The binder covers a mostly helical surface of a bacterial UPF0033 domain-containing protein. Several leucines, an alanine and a proline give this patch a hydrophobic character, while a lysine, an arginine and a glutamate offer polar partners.

Target sequence: MPADIHCDAELDASGLNCPLPLLKAKLELNRLASGQVLKVIATDAGSQRDFRAFAELAGHQLLREEADQGQYRYWLRKK

The binder is an antibody Fv, numbered sequentially along each chain.

Starting design: VH: EVQLVQSGAEVKKPGASVKVSCKASGYTFTDFSMHWVRQAPGQGLEWIGGIYPDDGKTYYRRKFQGRVTMTADTSTSTVYMELSSLRSEDTAVYYCARALGLGGIVGIIFRYWGQGTLVTVSS VL: DVQVTQSPSSLSASVGDRVTITCRSSQSLQPFFDYYALSWYLHKPGKAPQLLIYDASDRASGVPDRFSGSGSGTDFTLTISSLQPEDFATYYCLQSYNGPLTFGQGTKVEIK

Backbone model:
Amino acid sequence: MPADIHCDAELDASGLNCPLPLLKAKLELNRLASGQVLKVIATDAGSQRDFRAFAELAGHQLLREEADQGQYRYWLRKK
Amino acid sequence: EVQLVQSGAEVKKPGASVKVSCKASGYTFTDFSMHWVRQAPGQGLEWIGGIYPDDGKTYYRRKFQGRVTMTADTSTSTVYMELSSLRSEDTAVYYCARALGLGGIVGIIFRYWGQGTLVTVSS
Amino acid sequence: DVQVTQSPSSLSASVGDRVTITCRSSQSLQPFFDYYALSWYLHKPGKAPQLLIYDASDRASGVPDRFSGSGSGTDFTLTISSLQPEDFATYYCLQSYNGPLTFGQGTKVEIK
């Protein structure tokens, strides 16, 4: 398994509080084609609940999530 | 898999109280608010109120204020709705629904629903 | 309080028909970051309501693509492009822009 996961776009939502990381990610995903991957970087812990729930609701695939010391990273494949 | 399982049907006389339970599973209970929606025979859906299980804060539609109490038991992942001073107009199917919101009360949507509990109020 | 009113209250249609239901809000639902707090639900007797559309136009996971939503401000529309036998139900819009949350009165879609 490679250390790097391919992404077609990246959103840096660091410093933004819930719900802004999710809303910005939703806008970026709307610009992608089906099967493309968005990487999101956030610093609000509430984003974990938000991205998990959003992926489930919208049908996007949450390929990977990482968390270390106040930084959270999500890879979402657009449905 | 998210599941919301409600208690069984109830028959009550006017003036009594009813307490309906909604047991949640398949998710972190304190992450999402739980709401109650009812449908009286021949009527549309009506929001009653909601509860945030993490701190127990509640929000009730004004017409139910003073008659409804919602509580949450985090040890059993169960929300309760108690409706007092029942009248025939309270005959309805009562649903619990788990909300997803965009920040507090704004943008709430009801992704998951319980199976419904029929409450019949008759003399 | 924000009220939402559906039109029509009922309609009769055949399998394969295009069906359009409207929901009008008493206040403009101003978007928050392009998000409209208006959702659509399907409800059949004896079953729980089912979420169809959120954010005015987005289908929830598992909802067939014949369902679509549109609109902004005060006027919102649910469209079923080709009605199927399982679509005969009552449909509700919900505004969650301001509390208290309010459903439309419902639109019953009946078989012709």

Every structure here is predicted, and every verdict on binding comes from computed assessments of those structures rather than from measurement.

At the start, heavy-chain D31 rests against target R49, heavy-chain F32 and L100 meet target A53, and heavy-chain L102 touches target L22. Heavy-chain Y112 hydrogen-bonds to target E56. Target L57 lies against heavy-chain L100 and light-chain Y54, and shares a backbone hydrogen bond with light-chain S61. Light-chain F32, F33 and D34 together cover target P19, L23 and L27, while light-chain D55 and D58 form salt bridges with target K26. Each trial is compared with the working design, meaning the best one so far.

## Trial 1: heavy-chain R111G

Should heavy-chain R111G go into the affinity-maturation round?

Result: It is optional; predicted binding seems unaffected. The CDR-H3 arginine only grazes target E56 and L57, and glycine makes no lasting contact. Elsewhere, heavy-chain D31 gains a backbone hydrogen bond to target R49, and light-chain D55 settles against target K26. The arginine probably contributes little here. The starting design remains the working design.

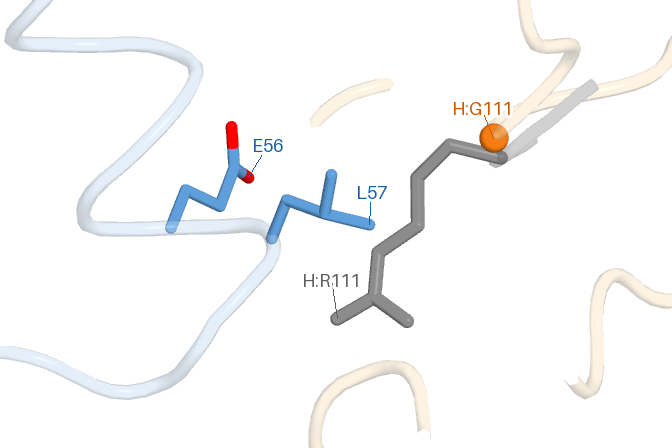
Heavy-chain R111G beside target E56 and L57, with the old side chain in gray, the new residue in orange and target residues in blue. Each close-up shows one of several predicted models, with close polar atoms joined by dashes; the text counts only contacts that most of the models share.

## Trial 2: light-chain Y54V

Should the light-chain Y54V variant be considered a downgrade from the working design?

Result: Yes, a large predicted downgrade. This framework tyrosine lies against target L57, and with valine the binder can no longer be placed reliably. Valine is hydrophobic but short and branched, so it may lack the reach and broad face of the ring. The tyrosine stays.

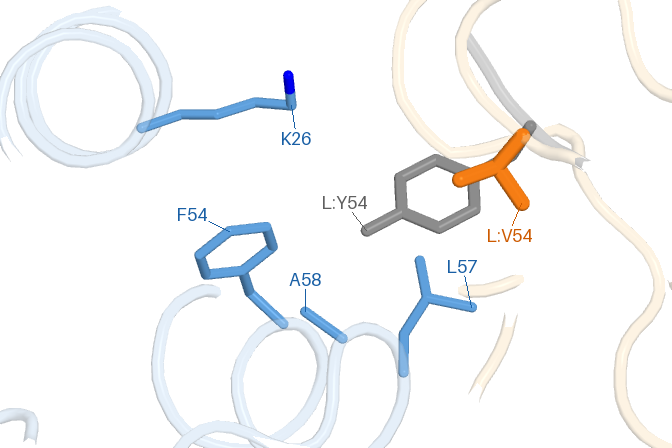
Light-chain Y54V laid onto the earlier design's pose, with target K26, F54, L57 and A58.

## Trial 3: heavy-chain G107F

How should the heavy-chain G107F variant rank against the working design in binding the target?

Result: Far above it in predicted binding. Neither glycine nor phenylalanine holds a consistent target contact at this CDR-H3 position in this comparison, and the only addition is light-chain D55 leaning on target K26. The contacts do not explain so large a gain, although replacing a flexible glycine could help shape the loop. G107F joins the working design.

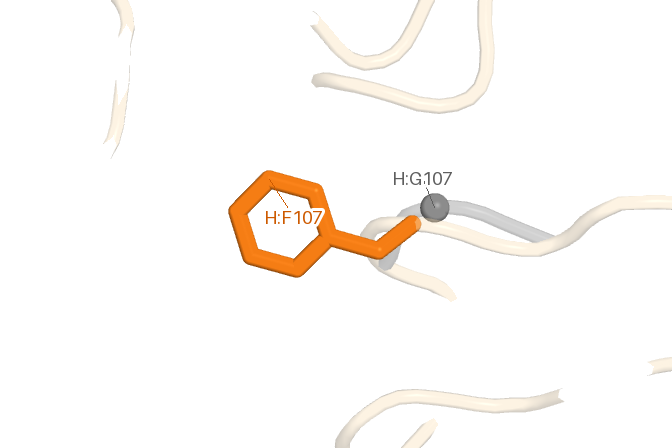
Heavy-chain G107F, with no target residue near enough to be drawn.

## Trial 4: light-chain Y54G

Does the light-chain Y54G variant lose affinity for the target?

Result: Yes, much of the predicted affinity is lost. Glycine removes the whole side chain that meets target L57, and the modelled binding arrangement becomes uncertain. As with valine, loss of the ring's packing surface is a plausible cause. The mutation is dropped.

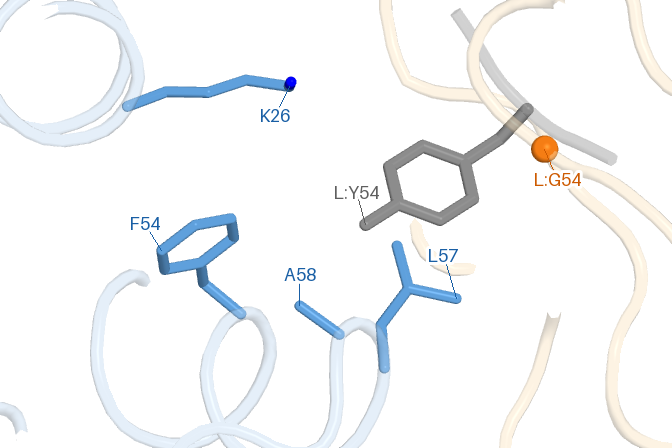
Light-chain Y54G with target K26, F54, L57 and A58.

## Trial 5: light-chain F33W

Does light-chain F33W strengthen the binder's hold on the target?

Result: No, modelled binding stays roughly where it is. In the working design, this CDR-L1 phenylalanine touches target L20, L23 and L27. Tryptophan keeps the first two and trades target L27 for K24, so the larger ring seems to shift the contact without improving it. Phenylalanine is retained.

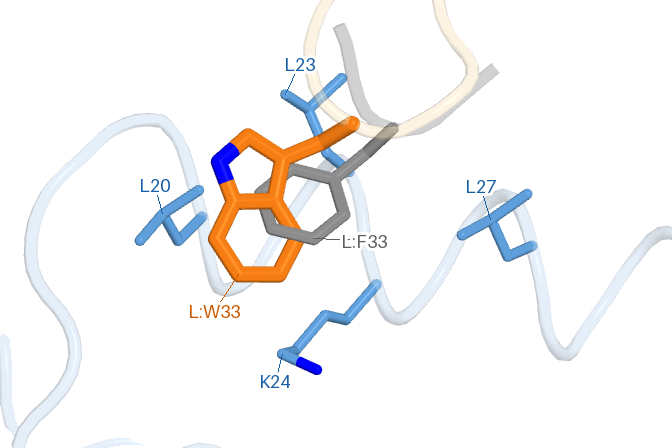
Light-chain F33W with target L20, L23, K24 and L27.

## Trial 6: light-chain Y54V

Does light-chain Y54V hurt binding now that heavy-chain G107F is present?

Result: Yes, it is predicted to hurt binding severely. The tyrosine still rests on target L57, and the valine variant again has no dependable placement. The improvement in CDR-H3 apparently cannot make up for the missing ring. The working design is unchanged.

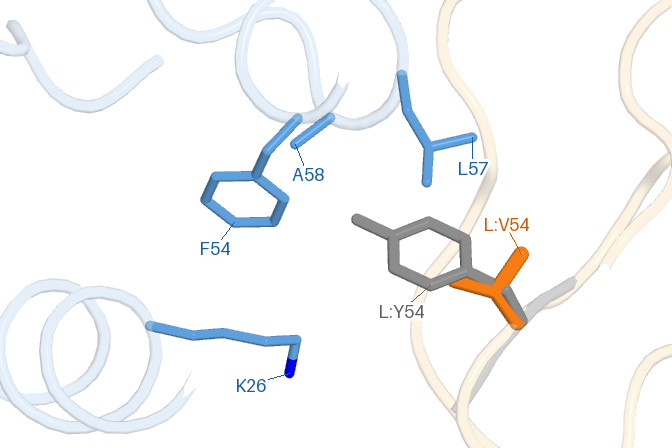
Light-chain Y54V superimposed on the earlier design's pose, with target K26, F54, L57 and A58.

## Trial 7: heavy-chain G101M

Should heavy-chain G101M go into the affinity-maturation round?

Result: It is optional; computed binding seems unaffected. This CDR-H3 glycine has no regular partner on the target, and methionine only brushes target D50, a charged residue that offers little to a nonpolar side chain. Heavy-chain L102 and F107 pick up contacts with target L22 and L23, respectively, with no net benefit. Glycine stays.

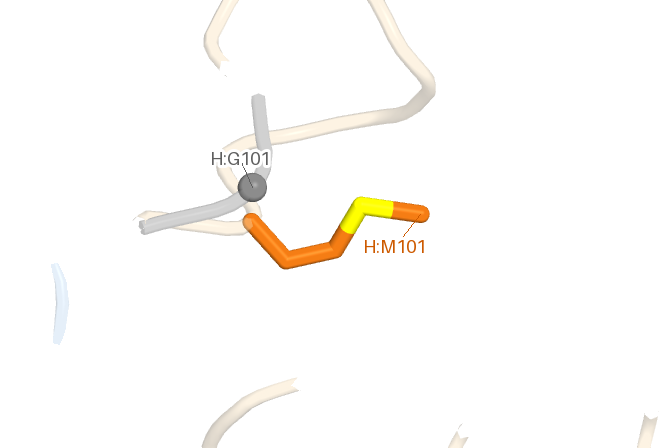
Heavy-chain G101M, with no target residue close enough to appear.

## Trial 8: heavy-chain Y112W

Is the heavy-chain Y112W variant a downgrade from the working design?

Result: Yes, a predicted downgrade. At the end of CDR-H3, both rings lie against target E56 and hydrogen-bond to it, so the local contacts do not explain the decline. Light-chain F33 does lose touch with target L23, suggesting that the bulkier indole may alter how the Fv sits. Tyrosine is kept.

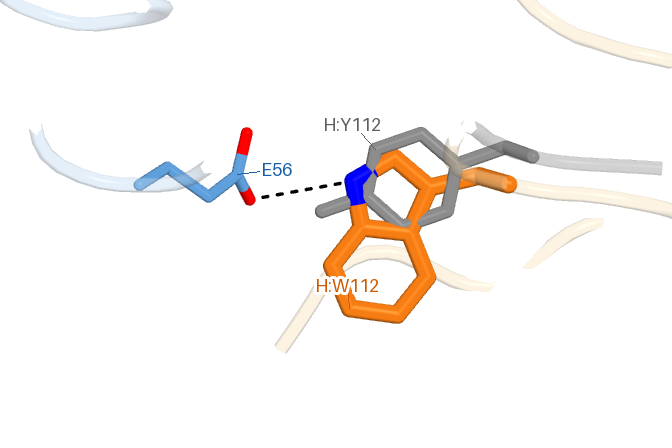
Heavy-chain Y112W with target E56.

## Trial 9: light-chain S61W

Where does the light-chain S61W variant rank against the working design?

Result: Level with it in predicted binding. This CDR-L2 position hydrogen-bonds to target L57 backbone to backbone, and the bond survives the change of side chain. Tryptophan also reaches target loop residues G59 and K79, while light-chain F33 loses target L27. The added contacts may be too peripheral to matter, or offset by that loss. Serine remains.

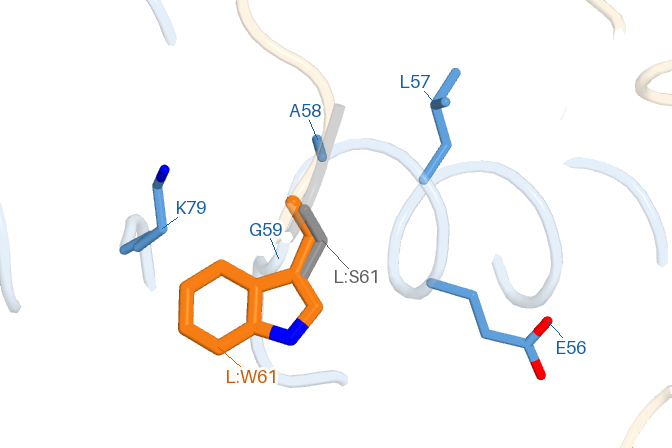
Light-chain S61W with target E56, L57, A58, G59 and K79.

## Trial 10: heavy-chain G101L

Does the heavy-chain G101L variant lose affinity for the target?

Result: No, predicted affinity is preserved. Unlike glycine, leucine reaches target L22, and heavy-chain F107 gains contact with target L23. However, heavy-chain Y112 loses its packing against target E56, as does light-chain F33 against target L27. Together with methionine, this suggests that the position has room for a larger side chain but no need of one. The mutation is not adopted.

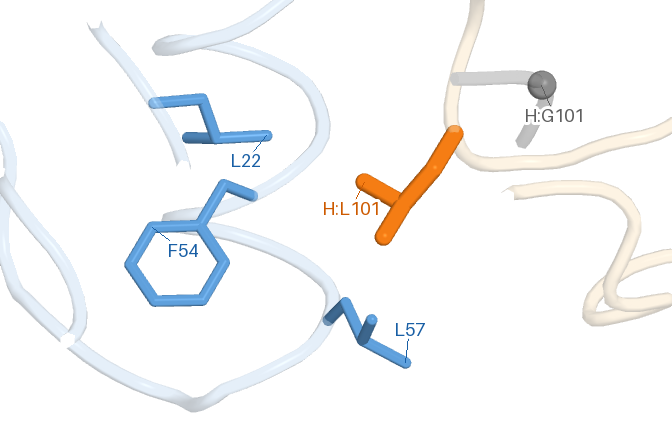
Heavy-chain G101L with target L22, F54 and L57.

## Trial 11: light-chain A60I

Does light-chain A60I strengthen the binder's hold on the target?

Result: No, binding is expected to weaken. The CDR-L2 alanine only skims target L57, whereas isoleucine presses against it. Light-chain Y54 gains contact with target K26, but heavy-chain Y112 no longer packs against target E56. A branched side chain may crowd a leucine that is already well surrounded. Alanine stays.

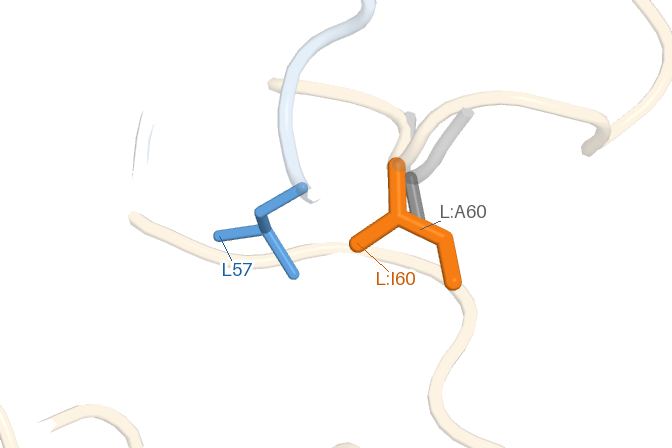
Light-chain A60I with target L57.

## Trial 12: heavy-chain I109Y

Does heavy-chain I109Y hurt binding?

Result: Yes, predicted binding suffers greatly. The CDR-H3 isoleucine makes a nonpolar contact with target L57. Tyrosine yields no trustworthy model of the complex, so its contacts are unknown, but a long, rigid ring with a polar tip probably fits this space poorly. Isoleucine is retained.

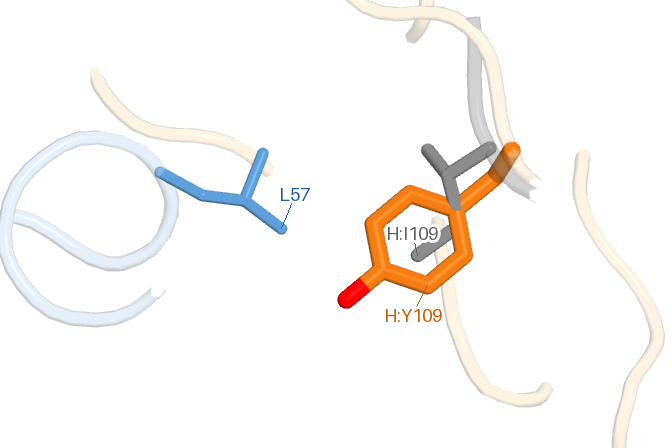
Heavy-chain I109Y with target L57.

## Trial 13: light-chain P31Y

Should light-chain P31Y go into the affinity-maturation round?

Result: Yes; it seems to boost predicted binding. The CDR-L1 proline makes no persistent contact, and tyrosine only grazes target L23, but the neighbours change. Light-chain F32 and Y35 now lie against target L27, and the latter hydrogen-bonds to its backbone. Meanwhile, light-chain F33 and D55 lose packing against target L23 and K26, respectively. Removing proline's backbone constraint may let the loop fit the helix better. P31Y joins heavy-chain G107F in the working design.

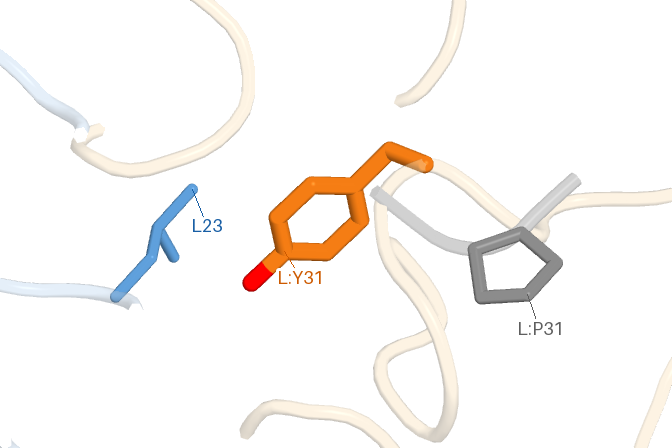
Light-chain P31Y with target L23.

## Trial 14: light-chain D58Q

Should the light-chain D58Q variant count as a downgrade?

Result: Yes, a steep downgrade in predicted binding. The CDR-L2 aspartate forms a salt bridge with target K26, whereas neutral glutamine finds no stable partner. Light-chain Y35 gains hydrogen bonds to target N30 and the backbone of target K26, but leaves target L23. Those bonds apparently cannot replace the charge pair and the lost packing. Aspartate stays.

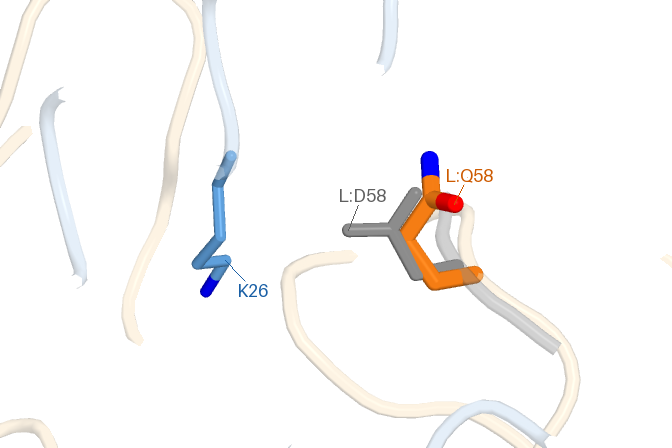
Light-chain D58Q with target K26.

## Trial 15: light-chain F33E

How should the light-chain F33E variant rank against the working design?

Result: About level in computed binding. The phenylalanine now rests only on target L27, and glutamate keeps that contact, presumably through its methylene groups. Heavy-chain R111 loses contact with target L57 at no evident cost. Since both tryptophan and glutamate are tolerated, light-chain position 33 may be partly exposed to solvent. The working design keeps phenylalanine.

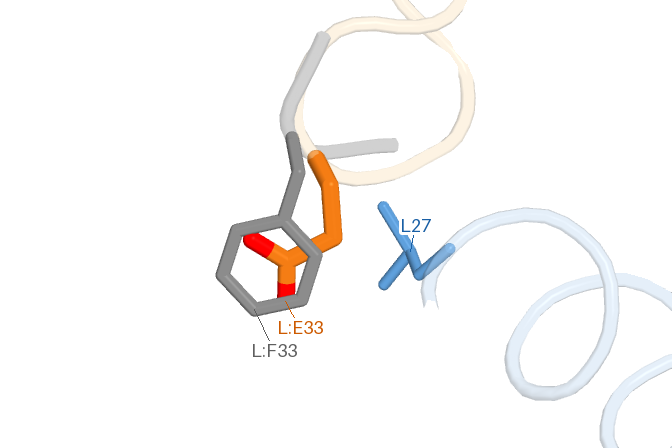
Light-chain F33E with target L27.

## Trial 16: light-chain Y54D

Does the light-chain Y54D variant lose affinity for the target?

Result: Yes, predicted affinity falls sharply. A short, charged side chain replaces the ring against target L57, and no convincing bound arrangement emerges. Valine, glycine and aspartate differ chemically but fare alike, which points to the missing tyrosine as the common cause. The mutation is discarded.

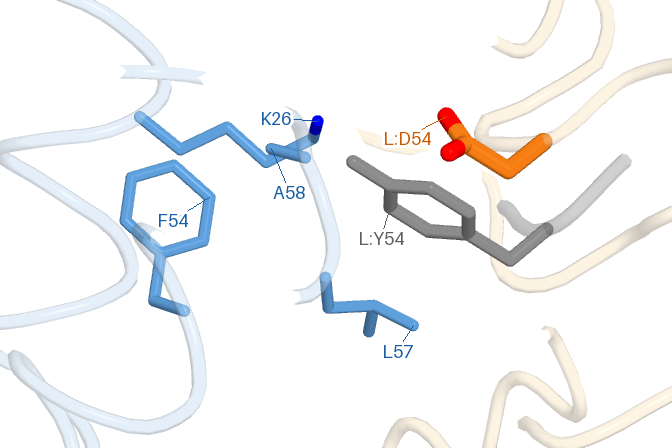
Light-chain Y54D with target K26, F54, L57 and A58.

## Trial 17: light-chain Y35F

Does light-chain Y35F strengthen the binder's hold on the target?

Result: Yes, it strengthens predicted binding. Both rings at this CDR-L1 position lie across target L23, K26 and L27, but phenylalanine gives up the hydrogen bond to the backbone of target L27. That bond may not repay the cost of taking a hydroxyl out of water into largely nonpolar surroundings. Y35F is carried forward.

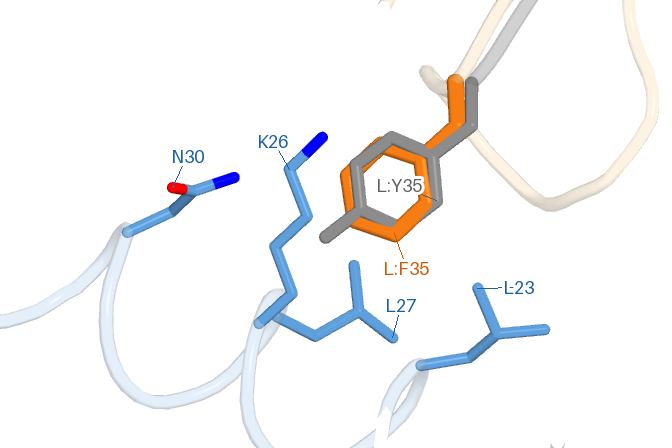
Light-chain Y35F with target L23, K26, L27 and N30.

## The resulting design

The best design of the series combines heavy-chain G107F with light-chain P31Y/Y35F. Its predicted binding is far better than that of the start, and its interface is modelled with confidence.

Final sequence: VH: EVQLVQSGAEVKKPGASVKVSCKASGYTFTDFSMHWVRQAPGQGLEWIGGIYPDDGKTYYRRKFQGRVTMTADTSTSTVYMELSSLRSEDTAVYYCARALGLGGIVFIIFRYWGQGTLVTVSS VL: DVQVTQSPSSLSASVGDRVTITCRSSQSLQYFFDFYALSWYLHKPGKAPQLLIYDASDRASGVPDRFSGSGSGTDFTLTISSLQPEDFATYYCLQSYNGPLTFGQGTKVEIK

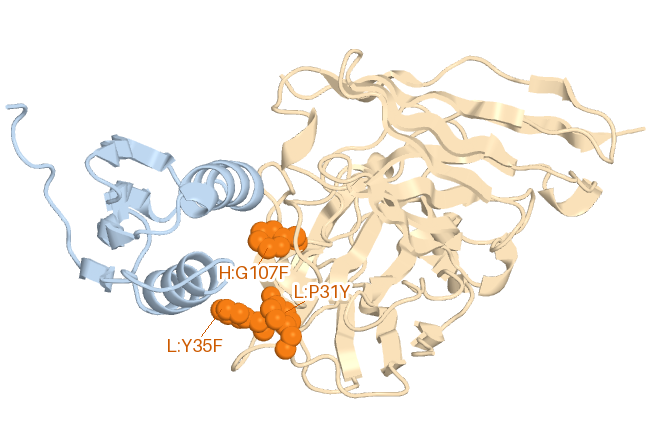
The whole final complex, with the target in pale blue, the binder in pale orange and the side chains that differ from the start as orange spheres.

## What this target wants

The predictions favor a close hydrophobic fit around target L57, with a tyrosine ring at light-chain 54, an aliphatic isoleucine at heavy-chain 109 and a small alanine at light-chain 60. Heavy-chain L100 shares this contact but is untested. They also favor negative charge facing target K26, supplied by light-chain D58 alongside the untested D55, and tyrosine over tryptophan at heavy-chain 112, facing target E56.

Across target L23 and L27, the preference is for a nonpolar ring at light-chain 35, with tyrosine rather than proline at light-chain 31 probably helping indirectly. Phenylalanine is strongly favored over glycine at heavy-chain 107. In the final model it covers target C18, P19, L22 and D50, although those contacts are not evident when it is first introduced.

Light-chain 33 and 61 and heavy-chain 101 and 111 accept the mutations tried without gain, even where contacts are added. The predictions argue against shrinking light-chain Y54, adding bulk at light-chain 60 or heavy-chain 109 and 112, and neutralizing light-chain D58.